Scientist: How does a nanobody grip a surface that mixes greasy side chains with charged groups and exposed backbone, when any polar atom it buries must give up water? The target is ribosomal RNA small subunit methyltransferase E from Profftella, possibly a single domain of it.

Target sequence: MLRFYYPIPFIIGQYLYLPDNIVNHLNVLHIKYRNTIILFNGFGGEYIAKLISIKKKILIKISSFSSSEMELPYTIILIQALPENRKFNLIIEKSVELGVKIIQPITTNRCVQLNNERITKKRIRWKNIIISATEQSGRNILPILAPNISFNNWLISKIFCKRILLSPRGKQKLSHWANNNQYTQKVELLIGPEGGFTEKEENLASKYGVIILSLGRRILRTETASLVALAILNGAWGEM

Starting nanobody: EVQLVESGGGLVQAGGSLRLSCVASGIDISISDFAWYRQPPGNERDWVATIFNDFTYYADSVKGRFTVSRDNAKNTLYLQMNSLEPEDTATYYCWDLWYGIWGQGTLVTVSS

Colleague: Every structure and binding effect here is computed, not measured. Numbering runs sequentially along each chain, with no antibody scheme. Substituted residues belong to the binder, and the residues they touch belong to the target.

Scientist: In CDR3, Leu97 rests on Pro7, and Tyr99 on Ile144 and Pro147. How would affinity compare with Leu97→Asp and Tyr99→Phe?

Colleague: Predicted affinity is far lower, so the starting design remains the incumbent, our best so far. No reliable bound arrangement emerges. Placing a charge against proline may be costly, but the substitutions come together.

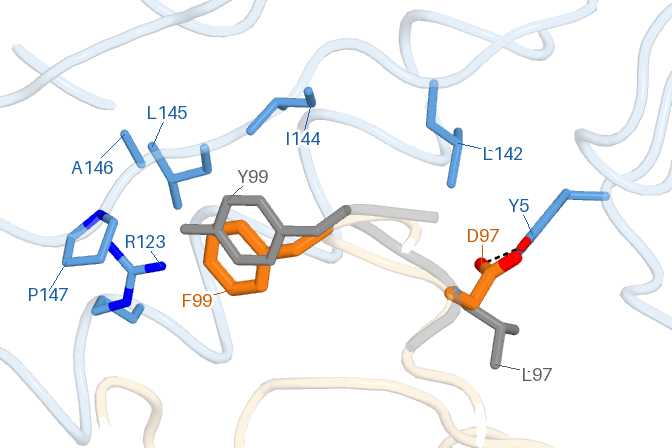
Leu97→Asp and Tyr99→Phe with target Tyr5, Arg123 and Ile144 to Pro147; old side chains are gray, new ones orange and target residues blue. Dashes in these pictures mark polar contacts in a single prediction; some don't hold up in repeat predictions, and the text doesn't count them.

Scientist: Ile31 in CDR1 touches Arg123 and Pro147. Tyr57 in CDR2 lies against Tyr6, Ile8 and Pro19 and hydrogen-bonds to Asn21. What do Ile31→Val and Tyr57→Phe do?

Colleague: They tighten the modelled interaction, and both carry forward. Val31 meets Thr120 instead, and binder Tyr99 adds Ala146. Phe57 keeps the packing without the hydrogen bond, suggesting that the ring matters more than the hydroxyl.

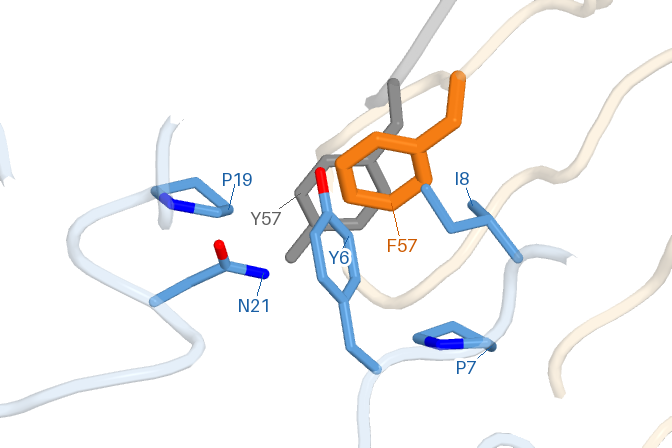
Tyr57→Phe with target Tyr6, Ile8, Pro19 and Asn21.

Scientist: Val31 contacts Thr120, and Ser32 grazes Lys127. Would Val31→Tyr with Ser32→Gln gain or lose affinity?

Colleague: It is expected to lose, so the incumbent stays. Tyr31 reaches Ile119, Thr120 and Arg123, with a backbone hydrogen bond to Lys127, while Gln32 skims Arg123 and Lys127. These richer contacts don't explain the loss.

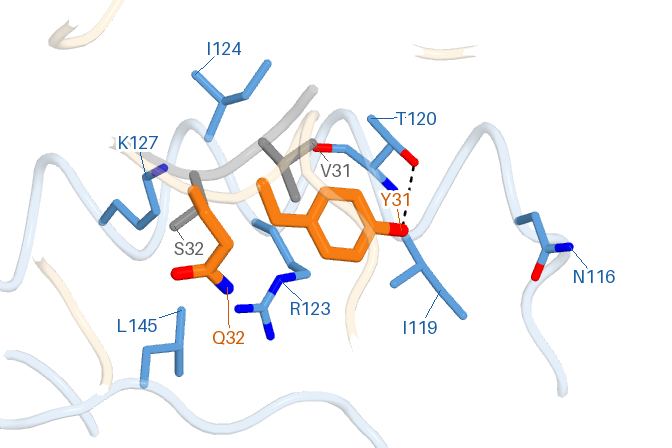
Val31→Tyr and Ser32→Gln with target Ile119, Thr120, Arg123 and Lys127.

Scientist: Would Leu97→Glu alone, replacing the leucine on Pro7, disrupt binding?

Colleague: Yes, severely in the prediction, and leucine stays. Again the complex has no dependable structure. Both acids probably pay for shedding water beside a proline ring that cannot compensate their charge.

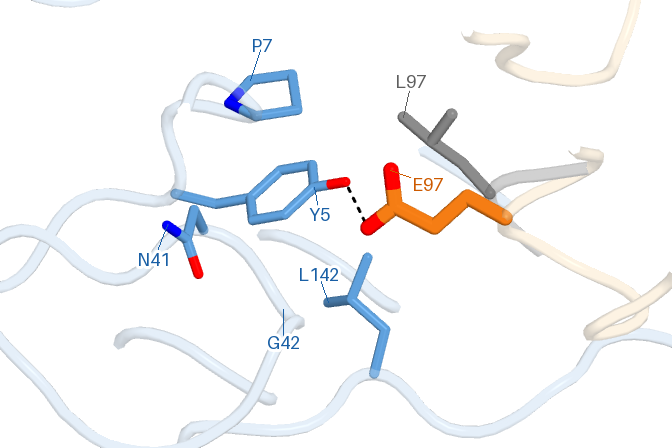
Leu97→Glu with target Tyr5, Pro7 and Leu142.

Scientist: Gly100 in CDR3 has no lasting contact. How does binding shift with Gly100→Arg?

Colleague: Predicted binding shifts sharply upward, making this the incumbent. Arg100 hydrogen-bonds to the backbone of Leu142. Its long side chain presumably delivers a donor to a carbonyl that glycine cannot reach.

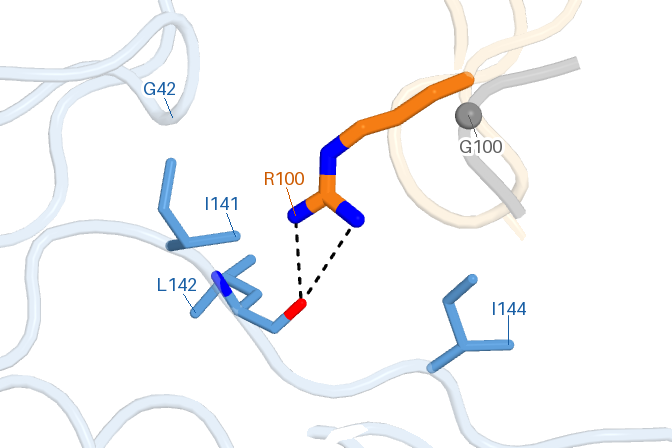
Gly100→Arg with target Gly42, Ile141, Leu142 and Ile144.

Scientist: Phe55 in CDR2 leans on Asn21, and Arg100 holds the Leu142 backbone. How do Phe55→Tyr and Arg100→Asn compare with the incumbent?

Colleague: Computed affinity is lower, so neither is kept. Tyr55 adds a hydrogen bond to the Asn21 backbone, but Asn100 loses steady contact. Asparagine may be too short, though this trial cannot apportion the loss.

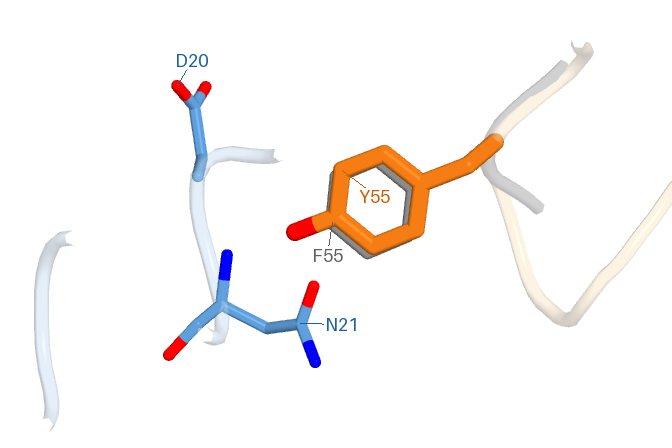
Phe55→Tyr with target Asp20 and Asn21.

Scientist: Asp28 in CDR1 brushes Thr120. Tyr99 covers Ile144, Ala146 and Pro147 and hydrogen-bonds to the Leu145 backbone. What do Asp28→Gln and Tyr99→Gly do?

Colleague: They loosen the predicted interaction and are dropped. Gln28 only skims Asn116 and Thr120, and Gly99 hardly reaches Ile144. Binder Ile27 picks up Pro147, but that probably cannot replace the ring and its hydrogen bond.

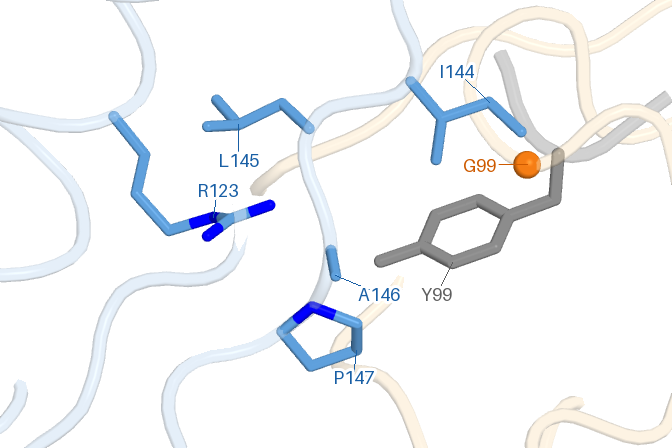
Tyr99→Gly with target Ile144, Leu145, Ala146 and Pro147.

Scientist: Gly26 in CDR1 grazes Pro147, and Phe52 in CDR2 sits against Tyr5, Pro7 and Ile131. Is a gain or a loss likely from Gly26→Ser with Phe52→Trp?

Colleague: A gain is predicted, and both join the incumbent. Ser26 stays peripheral, while Trp52 spans Tyr5, Tyr6, Pro7 and Asn21, leaving Ile131. Elsewhere on the binder, Phe55 adds Pro19 and Asp20, Tyr99 hydrogen-bonds to Arg123, and Thr50 stops packing against Pro7. The broader ring may seat the interface better, though its effect isn't isolated.

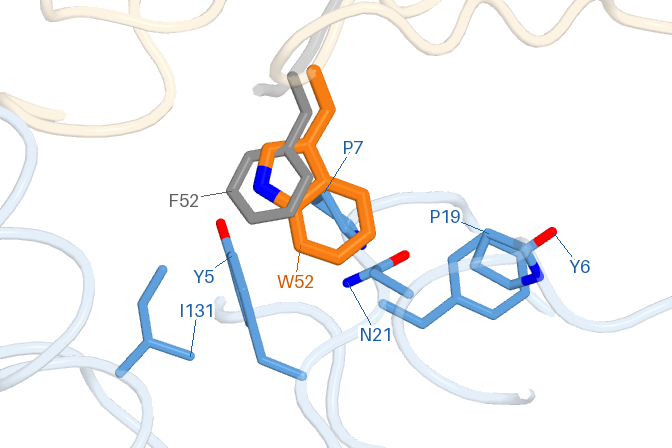
Phe52→Trp with target Tyr5, Tyr6, Pro7, Asn21 and Ile131.

Scientist: Trp95 in CDR3 lies against Phe43. Would Trp95→Phe disrupt binding?

Colleague: No, modelled binding looks undisturbed, and the incumbent keeps tryptophan. Phe95 still meets Phe43, so a smaller aromatic ring seems sufficient.

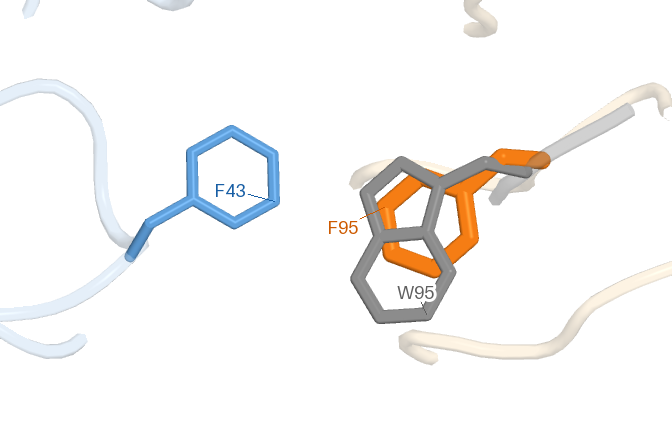
Trp95→Phe with target Phe43.

Scientist: Ser32 lightly touches Lys127, and Trp52 covers Tyr5, Tyr6, Pro7 and Asn21. How does binding shift with Ser32→Gly and Trp52→Met?

Colleague: Downward in the prediction, so the incumbent stands. Gly32 still grazes Lys127, but Met52 retains only Tyr5 and Pro7. Binder Thr50 regains Pro7, while Phe55 loses Pro19 and Asp20, and Tyr99 loses Arg123. A flexible chain may be a poor replacement for a broad, flat ring.

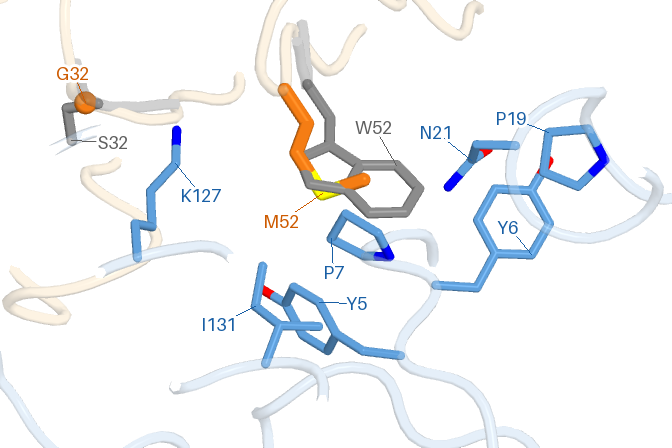
Ser32→Gly and Trp52→Met with target Tyr5, Tyr6, Pro7, Asn21 and Lys127.

Scientist: Phe55 contacts Pro19, Asp20 and Asn21. Arg100 bonds to the Leu142 backbone and also lies along Ile144. How would affinity compare after Phe55→Val and Arg100→Ser?

Colleague: It is predicted to be lower, and both are discarded. Neither new residue keeps a stable contact, probably because both fall short of the target.

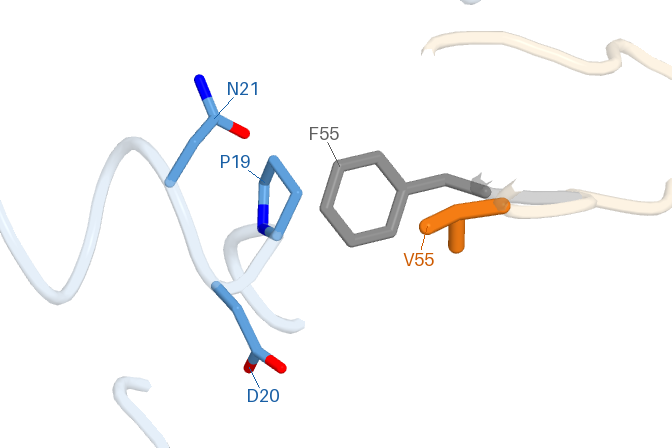
Phe55→Val with target Pro19, Asp20 and Asn21.

Scientist: Starting from those same contacts, what do Phe55→Ile and Arg100→Leu do?

Colleague: They loosen the computed interaction, leaving the incumbent unchanged. Ile55 finds no steady partner, and Leu100 touches Ile144 but cannot donate a side-chain hydrogen bond. Binder Asp33 also loses its salt bridge to Lys127. Hydrophobicity alone seems insufficient.

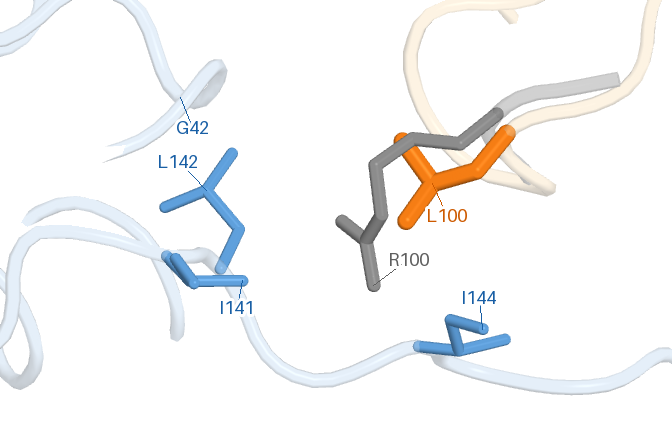
Arg100→Leu with target Leu142 and Ile144.

Scientist: Trp52 spans Tyr5 to Pro7 plus Asn21, and Arg100 engages Leu142 and Ile144. Would Trp52→Leu with Arg100→Phe gain or lose affinity?

Colleague: A loss is expected, so neither carries forward. Leu52 keeps just Tyr5 and Pro7, and Phe100 turns to Phe43. Binder Thr50 and Phe57 pick up Pro7 and Asn53 bonds to Asn128, but Val31 loses Ile124, Phe55 loses Pro19 and Tyr99 loses Arg123. The new contacts apparently don't repay those given up.

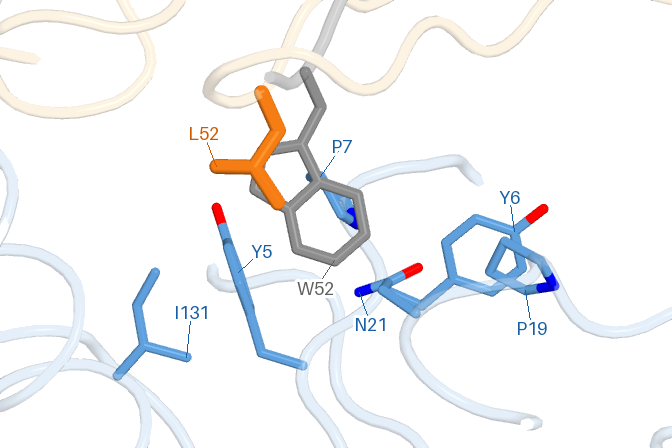
Trp52→Leu with target Tyr5, Tyr6, Pro7 and Asn21.

Scientist: Asp28 only brushes Thr120. Would Asp28→Thr disrupt binding?

Colleague: No, predicted binding is about the same, and aspartate stays. Thr28 makes no persistent contact, suggesting that this edge position contributes little.

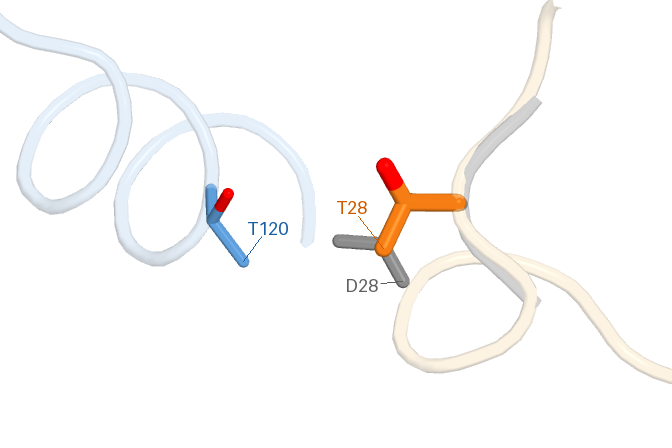
Asp28→Thr with target Thr120.

Scientist: Ser26 skims Pro147. Tyr99 covers Ile144, Ala146 and Pro147, hydrogen-bonding to Arg123 and the Leu145 backbone. How does binding shift with Ser26→Thr and Tyr99→His?

Colleague: Modelled binding shifts downward, and the incumbent remains. Thr26 still skims Pro147, and binder Tyr37 gains Phe43, but His99 only grazes Ile144, Leu145 and Pro147. Histidine probably lacks the reach for tyrosine's packing and hydrogen bonds.

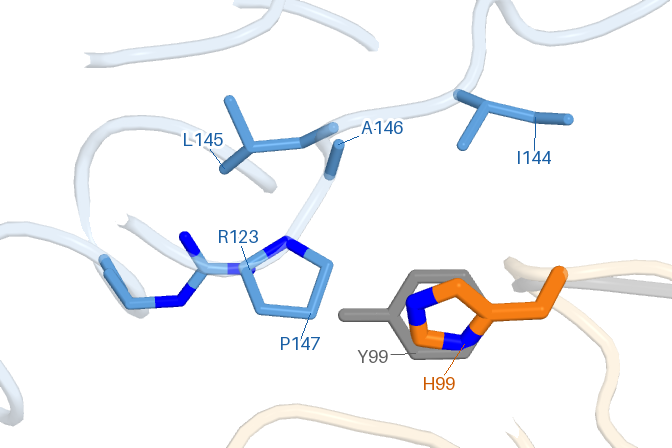
Tyr99→His with target Arg123 and Ile144 to Pro147.

Scientist: Which design comes out best overall?

Colleague: The one carrying Gly26→Ser, Ile31→Val, Phe52→Trp, Tyr57→Phe and Gly100→Arg. It is predicted to bind far better than the start, with a confidently modelled interface.

Final sequence: EVQLVESGGGLVQAGGSLRLSCVASSIDISVSDFAWYRQPPGNERDWVATIWNDFTFYADSVKGRFTVSRDNAKNTLYLQMNSLEPEDTATYYCWDLWYRIWGQGTLVTVSS

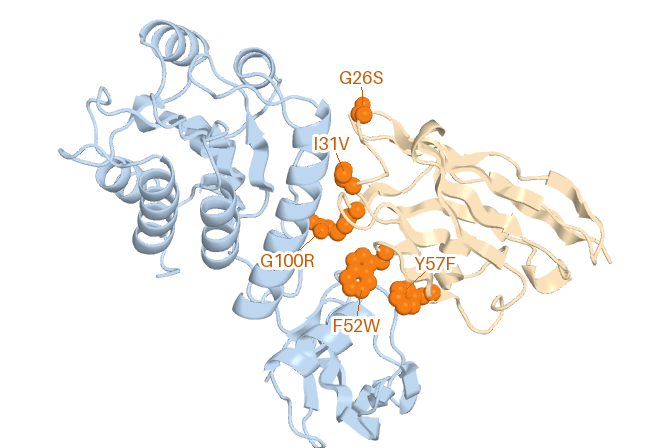
The whole final complex, with the target pale blue, the binder pale orange and side chains that differ from the start as orange spheres.

Scientist: So what does this target want from a binder?

Colleague: The predictions favor broad aromatic cover over its Tyr5 to Pro9 and Pro19 to Asn21 stretches, supplied by binder Trp52, Phe55, Phe57 and framework Trp47. They favor nonpolar Leu97 against target Pro7, and either tryptophan or phenylalanine at binder position 95 against Phe43.

Along the target's Leu142 to Pro147 loop, they favor long side chains that both pack and hydrogen-bond to backbone: binder Tyr99 and Arg100, the latter being the clearest individual gain. On the neighbouring helix, compact binder Val31 meets Thr120, Arg123 and Ile124. Binder Asp33 pairs with Lys127, and Trp98 covers Ile130 and Ile131, though neither is varied here.

Above all, the predictions argue against an acid at binder position 97. They also disfavor smaller side chains at 52, 55, 99 and 100, although that evidence comes from paired substitutions.